Designing a minibinder against a PqqD family protein

This site asks a binder to solve several chemical problems at once: cover exposed hydrophobic side chains on a helix, satisfy the backbone of a strand lined with charged residues, and fit a partly polar pocket between helices. The target is a PqqD family protein from unclassified Euryarchaeota, and the binder has 66 residues.

Target sequence: MENEIIPIRVEIEWRHLESGNVIIFQKKKLSRIEEKIANILNAPKKVKRELDEMNSKLWLLMDGSNTLLEIVNEMENTFTEQIIPANERVVKSIGNFVNLGLVRIVKSGIVPDRDIKSIE

Starting binder: SNSLSRAEAERAARAEIARMARVVREARDPDDERTILGRQVLAMSEPTVRGIMERVLVGRPRITFQ

Computed backbone of the complex, before any changes:
Amino acid sequence: MENEIIPIRVEIEWRHLESGNVIIFQKKKLSRIEEKIANILNAPKKVKRELDEMNSKLWLLMDGSNTLLEIVNEMENTFTEQIIPANERVVKSIGNFVNLGLVRIVKSGIVPDRDIKSIE
Amino acid sequence: SNSLSRAEAERAARAEIARMARVVREARDPDDERTILGRQVLAMSEPTVRGIMERVLVGRPRITFQ
Repeated sequence: MENEIIPIRVEIEWRHLESGNVIIFQKKKLSRIEEKIANILNAPKKVKRELDEMNSKLWLLMDGSNTLLEIVNEMENTFTEQIIPANERVVKSIGNFVNLGLVRIVKSGIVPDRDIKSIE
Repeated sequence: SNSLSRAEAERAARAEIARMARVVREARDPDDERTILGRQVLAMSEPTVRGIMERVLVGRPRITFQ
């Protein structure tokens, strides 16, 4: 059995906009000093990350039920020539989500209990 | 990089806070406040201090498909 990758969005507040696109509310990782500055300036404690159309579709697919291969195939089916080369671009975009702390990677054969319950 | 030590950056950031606190008190509404603060951050020449203020002030970044 080949090990497959399952990208999974973290548990975080997000919503659909009226446009259909996704917006994510992510808590800033501020140092103690940066937190004090933010308080004085009434700066937001969360960023509101708006996703474009392709990233919105990608985000929705990363619900723990799809392997990377399945995600790439669905993205290619949806966006066709506009996403060429689909594999590389999807992987790069998922990598960006991982770097932002919004997505985690699970190897195939290990499915997170939160998304799929197996009760004895 | 050619930047301040952490202690120096903290002192510089506190001085910038005092100046920016006056801007916030004088602003008429939140949109005016954000515009003024954004200009002040862009005018900061010290990259460590600017980085601190940018992280503090960011509100609505967009993520575009790679």

At the start, the binder's first and third helices lie against the target helix bearing Ile33, Ile37 and Leu41. A short binder strand pairs with target residues 48 to 52, and the tail reaches the pocket around target Met54, Met75 and Ile83.

Every verdict on binding here is computed from the interface of a predicted structure, not measured. Each mutant carries replacements in the binder and is compared with its parent, the best design so far.

Mutant 1. R55W and V58A alter two residues that make backbone hydrogen bonds to target Lys28. Arg55 also forms a salt bridge with target Glu34, and Val58 rests on target Val47. Predicted binding is weaker, with no reliable placement of the binder. Losing the charge pair, the nonpolar contact or both may be responsible.

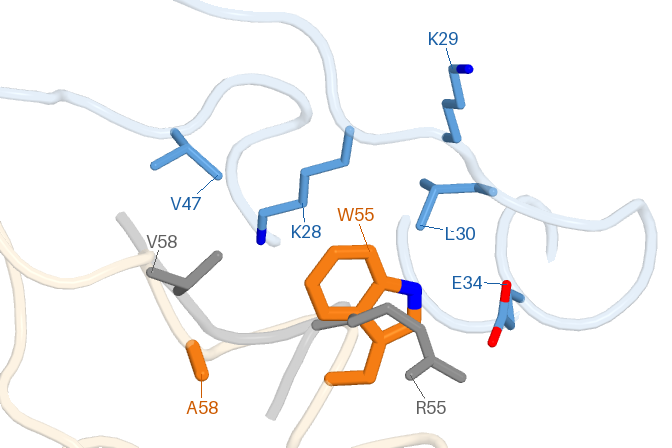
R55W and V58A near target Lys28, Glu34 and Val47, with old side chains gray, new ones orange and target residues blue. Each close-up shows one of several predicted models, with close polar atoms joined by dashes; the description keeps to bonds found in a majority of the models.

Mutant 2. R6F and A21E change first-helix residues at the fringe of the interface, while R55E and R60K replace the arginines paired with target Glu34 and Glu50. By the model, this mutant is less likely to bind, and its position is uncertain. Lysine keeps its position positive, but Glu55 would face target Glu34 with a like charge, making repulsion a plausible contributor.

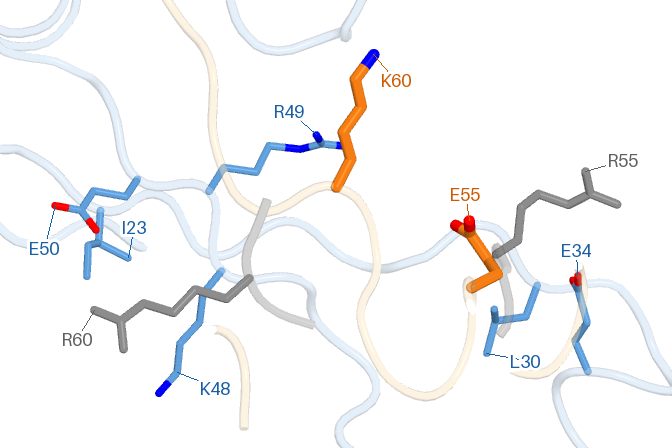
R55E and R60K with target Glu34, Lys48 and Glu50.

Mutant 3. R55Q and R60S neutralize the same two arginines, and L57V shortens a third-helix residue that grazes target Lys28, Leu41, Ala43 and Pro44. The predicted effect is negative, and no dependable complex emerges. Glutamine and serine can hydrogen-bond, but that may be a poor substitute for salt bridges to the target's glutamates.

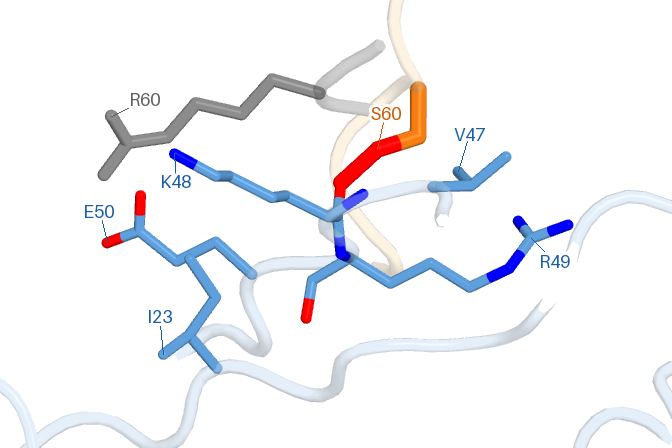
R60S beside target Lys48, Arg49 and Glu50.

Mutant 4. A13S adds a hydroxyl where the first helix brushes target Ile37, and E33I removes a second-helix charge close to target Leu41. The pair is predicted to impair binding, leaving the bound arrangement unresolved. Such light original contacts do not explain the result.

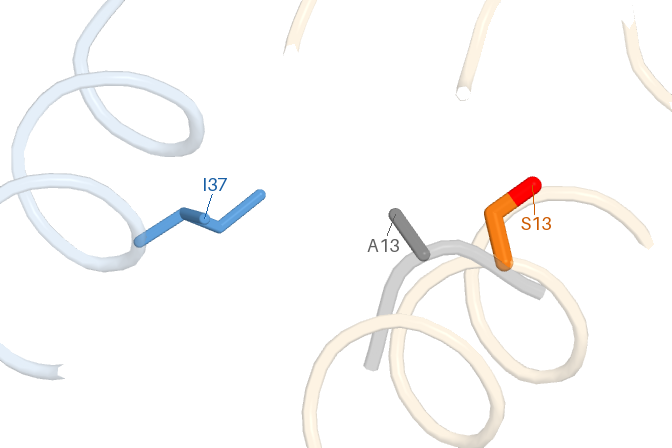
A13S laid onto the parent's pose, next to target Ile37.

Mutant 5. V56T makes a residue lying against target Glu34, Ile37 and Ala38 more polar. R60L removes the partner of target Glu50, and F65L replaces the ring lodged among target Met54, Met75, Ile83 and Val90. Modelled binding weakens, and the binder cannot be placed with confidence. Each replacement could disturb a different part of the interface, so their costs cannot be separated.

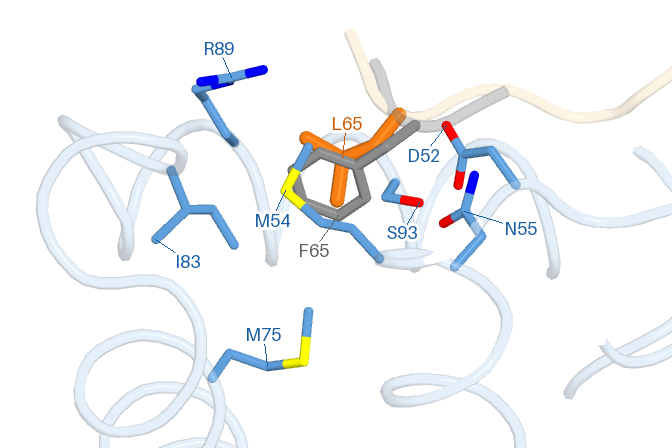
F65L among target Met54, Met75, Ile83 and Arg89.

Mutant 6. R34K changes a residue just touching target Pro44, and I52A trims one skimming target Glu34 and Ile37. R55L and R60E replace both salt-bridging arginines. Predicted binding is weaker, with no trustworthy pose. Leu55 cannot pair with a charge and Glu60 would probably repel target Glu50. The starting design remains the parent.

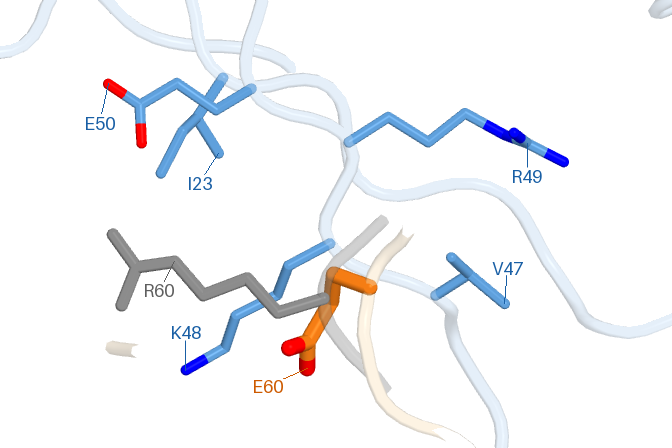
R60E near target Lys48 and Glu50.

Mutant 7. V24A and L57G shrink two helical residues, each in glancing contact with target Leu41. The model makes this mutant less likely to bind and finds no convincing placement for it. The contacts offer little explanation, though glycine's flexibility may loosen the end of the third helix.

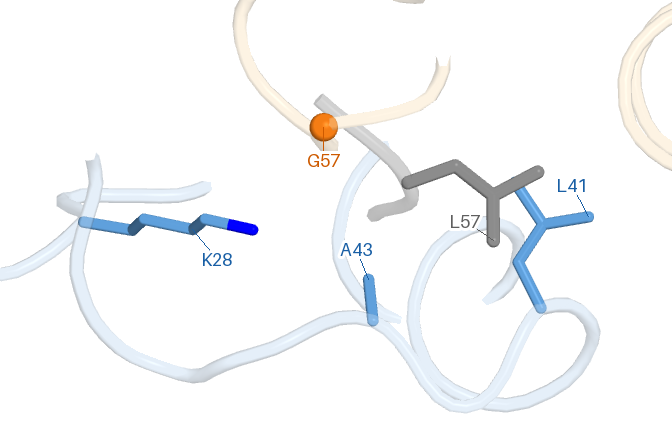
L57G with target Lys28, Leu41 and Ala43.

Mutant 8. I17A trims a residue lying on target Ile37 and Ile40, while V56I enlarges one against target Glu34, Ile37 and Ala38. P61Q replaces a strand proline that touches target Val47 and Arg49 and pairs with the Glu50 backbone. T64H changes a residue with a backbone hydrogen bond to target Asn55. Predicted binding is much stronger, and this mutant becomes the parent. Gln61 now pairs with the backbones of both target Lys48 and Glu50 and hydrogen-bonds to Arg49. Ile56 and His64 keep the earlier contacts, and Ala17 meets target Ile37 and Leu41. Binder Arg14 and Leu57 settle onto those two residues respectively, while Val58 leaves target Val47. Glutamine has the backbone NH that proline lacks, so better strand pairing is a likely contributor, although no replacement is tested alone.

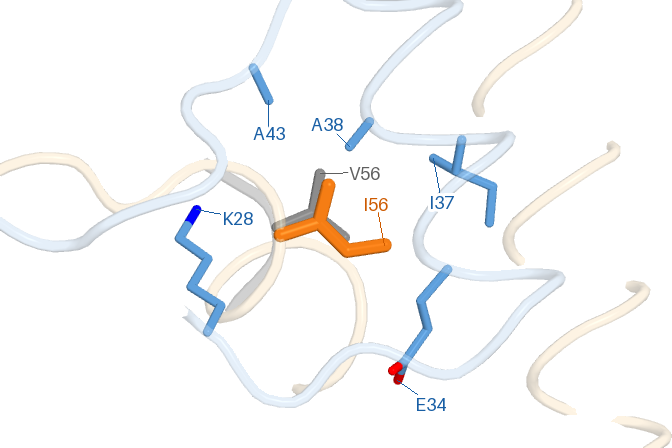
V56I against target Glu34, Ile37 and Ala38.

Mutant 9. E10M replaces a glutamate that hydrogen-bonds to target Ser31 and touches Ile33, but sits near the like charge of Glu34. A17Y and I56M change two residues resting on target Ile37. Predicted binding is about the same, so the parent stays. Met10 and Tyr17 make no lasting contact, and Met56 trades target Ile37 for Leu30. Binder Glu16, Met20 and Leu37 gain contacts with target Ile40 or Leu41, while binder Arg14, Val24 and Met53 lose theirs. The helices seem to repack with gains offsetting losses.

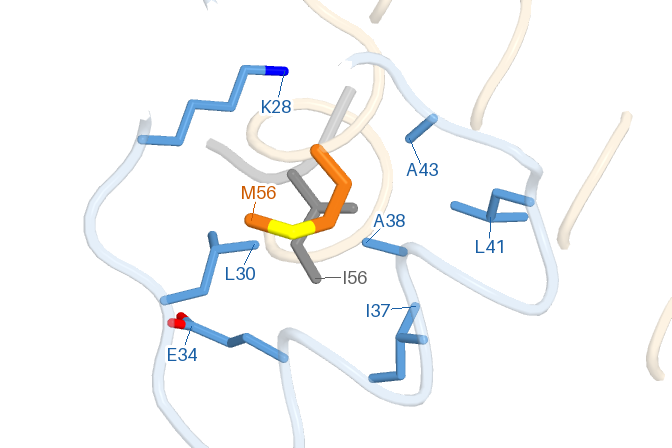
I56M with target Leu30, Glu34, Ile37 and Ala38.

Mutant 10. A21V and E33F enlarge residues that skim target Leu41, and L57F enlarges one resting on it. G59A adds a methyl group where the binder's loop pairs with the backbone of target Lys48. The predicted effect is negative. Yet Val21 gains packing on target Ile40, Phe57 adds target Ala43, and Ala59 keeps the backbone bond, while Phe33 stays peripheral. These contacts do not account for the decline, though strain from replacing a loop glycine is possible.

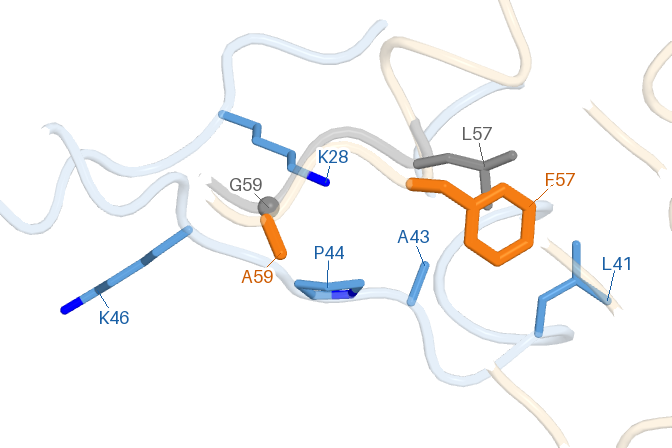
L57F and G59A near target Lys28, Leu41, Ala43 and Lys46.

Mutant 11. V24A shortens a residue lying on target Leu41, E33R reverses a charge near target Leu41 and Asn42, and M53L alters a contact with target Ile37. Together they are predicted to improve binding, and all three pass into the new parent. Arg33 hydrogen-bonds to the backbone of target Leu41, while Ala24 loses steady contact and Leu53 touches only lightly. Arginine is a long donor suited to carbonyls exposed at a helix end, and its bond may outweigh the lost packing.

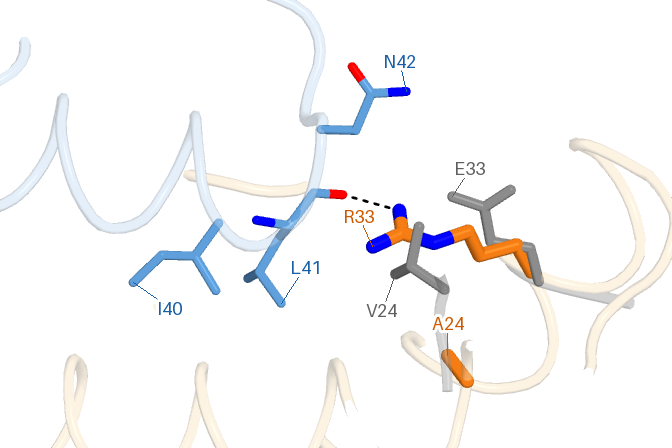
E33R and V24A beside target Ile40, Leu41 and Asn42.

Mutant 12. R6L removes an arginine that now forms a salt bridge with target Glu34. M20Q puts an amide where methionine covers target Leu41, and F65I replaces the ring in the pocket. The mutant is far less likely to bind, by the model, and has no reliable pose. Branched, shorter isoleucine may fill the pocket poorly, with the lost charge pair and nonpolar cover adding to the cost.

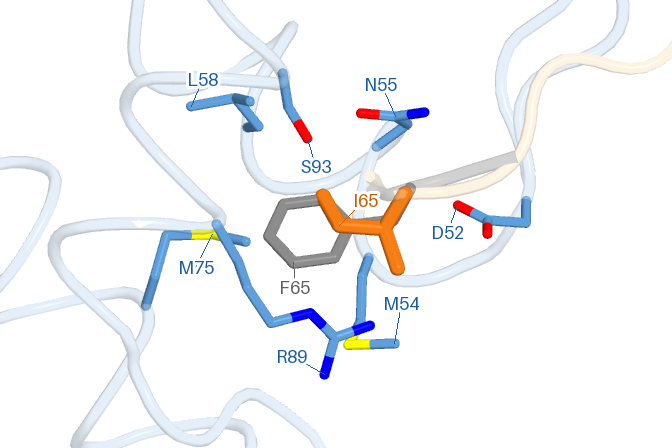
F65I among target Met54, Asn55, Leu58 and Met75.

Mutant 13. I52L changes a residue grazing target Glu34, while H64F, F65M and Q66R rewrite the tail. There, His64 bonds to target Asn55, Phe65 fills the pocket, and Gln66 lies against target Lys92 and Ser93. Predicted binding is much weaker. Phe64 rests on target Asp52 without the Asn55 bond, Met65 stays in the pocket but loses target Arg89 and Val90, and Arg66 exchanges the old contacts for a backbone hydrogen bond to target Arg89. Binder Glu10, Arg33 and Arg55 also lose hydrogen bonds, suggesting that the disturbance spreads beyond the tail.

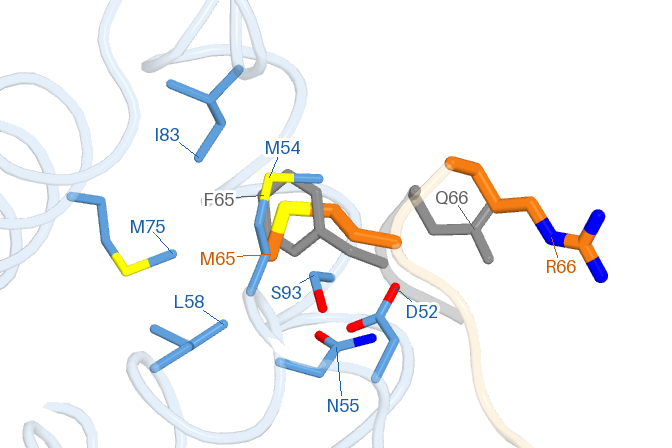
F65M and Q66R with target Met54, Met75, Ile83 and Ser93.

Mutant 14. A13G and I56L change residues that respectively brush and press on target Ile37. G59P replaces the glycine paired with target Lys48, and Q66D puts an acid beside target Lys92 and Ser93. The predicted effect is strongly negative, with no well-defined complex. Proline is a natural suspect because it restricts the backbone and has no NH to donate, but Gly13 could also destabilize the first helix.

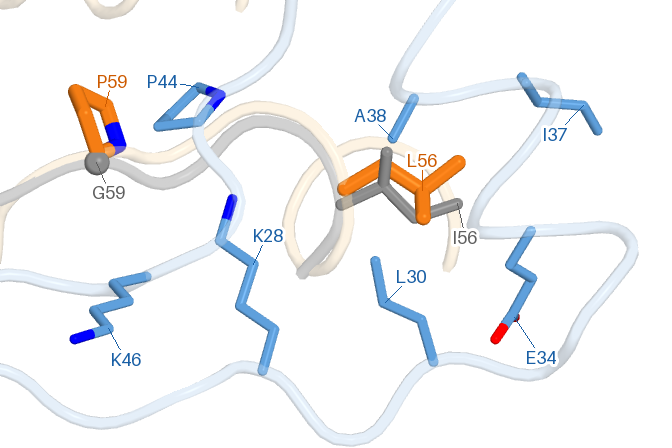
I56L and G59P near target Lys28, Glu34, Ile37 and Lys46.

Mutant 15. R14L replaces a first-helix arginine that lies on target Ile37, close to the like charge of target Lys36. I63V shortens a strand residue packed against target Arg49 and Leu51. Predicted binding is stronger, and the mutant becomes the parent. Leu14 covers both target Ile33 and Ile37, Val63 keeps the packing and backbone bonds while adding target Leu100, and Ala17 gains target Ile40. Exchanging a repelled charge for a hydrophobic contact probably helps, though valine's fit may contribute too.

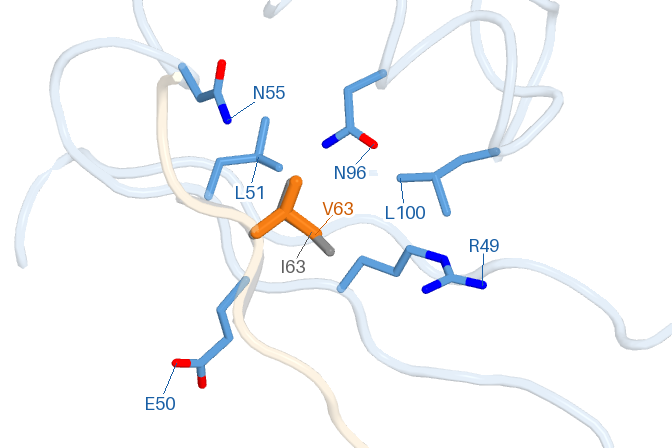
I63V with target Arg49, Leu51 and Leu100.

Mutant 16. L57R puts a charge where leucine rests on target Leu41, and Q66L makes the terminal residue, beside target Lys92 and Ser93, hydrophobic. These replacements are predicted to impair binding greatly. Arg57 still touches target Leu41, but Leu66 moves to target Met54, Ile83 and Arg89, around the pocket used by binder Phe65. The first helix gains some packing, while its Arg6 loses the salt bridge and its Glu10 leaves target Ser31 and Ile33. A crowded pocket or a charge on the nonpolar patch may be shifting the binder.

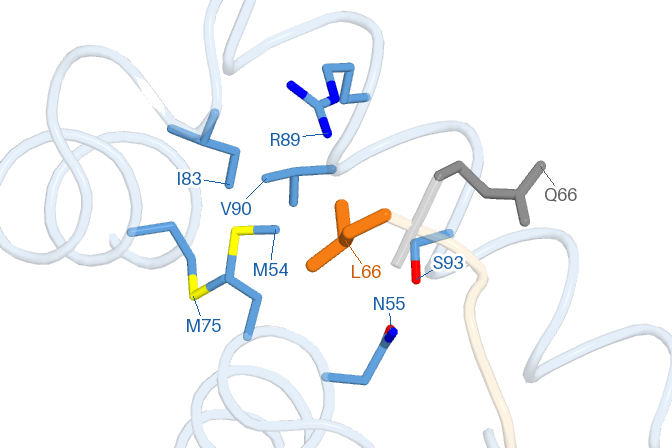
Q66L among target Met54, Ile83, Arg89 and Ser93.

Mutant 17. E10D shortens the acid that reaches target Ser31 and Ile33, and G59F adds a ring where the loop pairs with target Lys48. Q61L replaces the strand glutamine that hydrogen-bonds to target Arg49. Modelled binding is far weaker, and the binder's placement is uncertain. Leucine cannot make side-chain hydrogen bonds, and phenylalanine may not suit the loop's geometry.

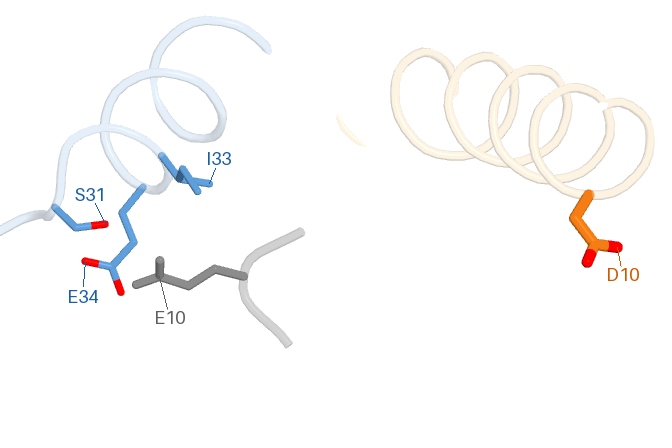
E10D laid onto the parent's pose, near target Ser31, Ile33 and Glu34.

The best design overall is mutant 15, with predicted binding much stronger than at the start and a confidently modelled interface. It carries R14L, I17A, V24A, E33R, M53L, V56I, P61Q, I63V and T64H.

Final binder: SNSLSRAEAERAALAEAARMARVAREARDPDDRRTILGRQVLAMSEPTVRGILERILVGRQRVHFQ

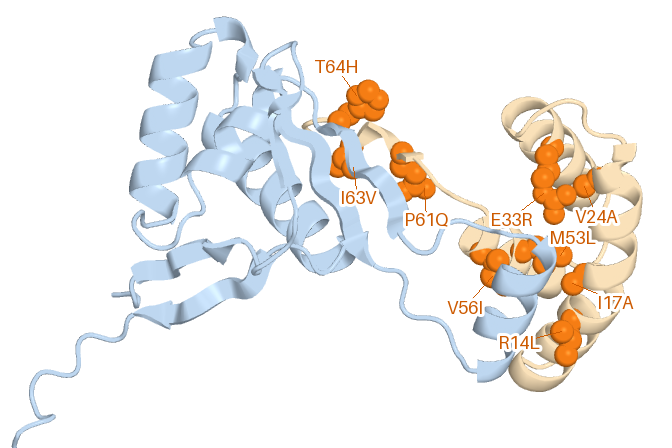
The final complex, with the target pale blue, the binder pale orange and side chains that differ from the start as orange spheres.

Because every mutant combines replacements, the preferences of single positions are inferences. Over target Ile33, Ile37, Ile40 and Leu41, the predictions favor nonpolar cover of modest size, supplied by binder Leu14, Ala17, Met20, Ile56 and Leu57. Extra aromatic bulk here brings no predicted gain. Around that patch they favor arginines with a partner: binder Arg6 and Arg55 for target Glu34, and binder Arg33 for the backbone of target Leu41.

Along the target strand, the predictions favor continuous backbone pairing, with glycine at binder position 59, arginine at 60 for target Glu50, a hydrogen-bonding glutamine at 61 and a compact branched hydrophobe at 63. In the tail they favor phenylalanine at 65 to fill the pocket, followed by a neutral, polar glutamine. They argue against giving up Arg55 or Arg60, placing proline at 59 or 61, shrinking Phe65, or setting a positive charge beside target Lys36.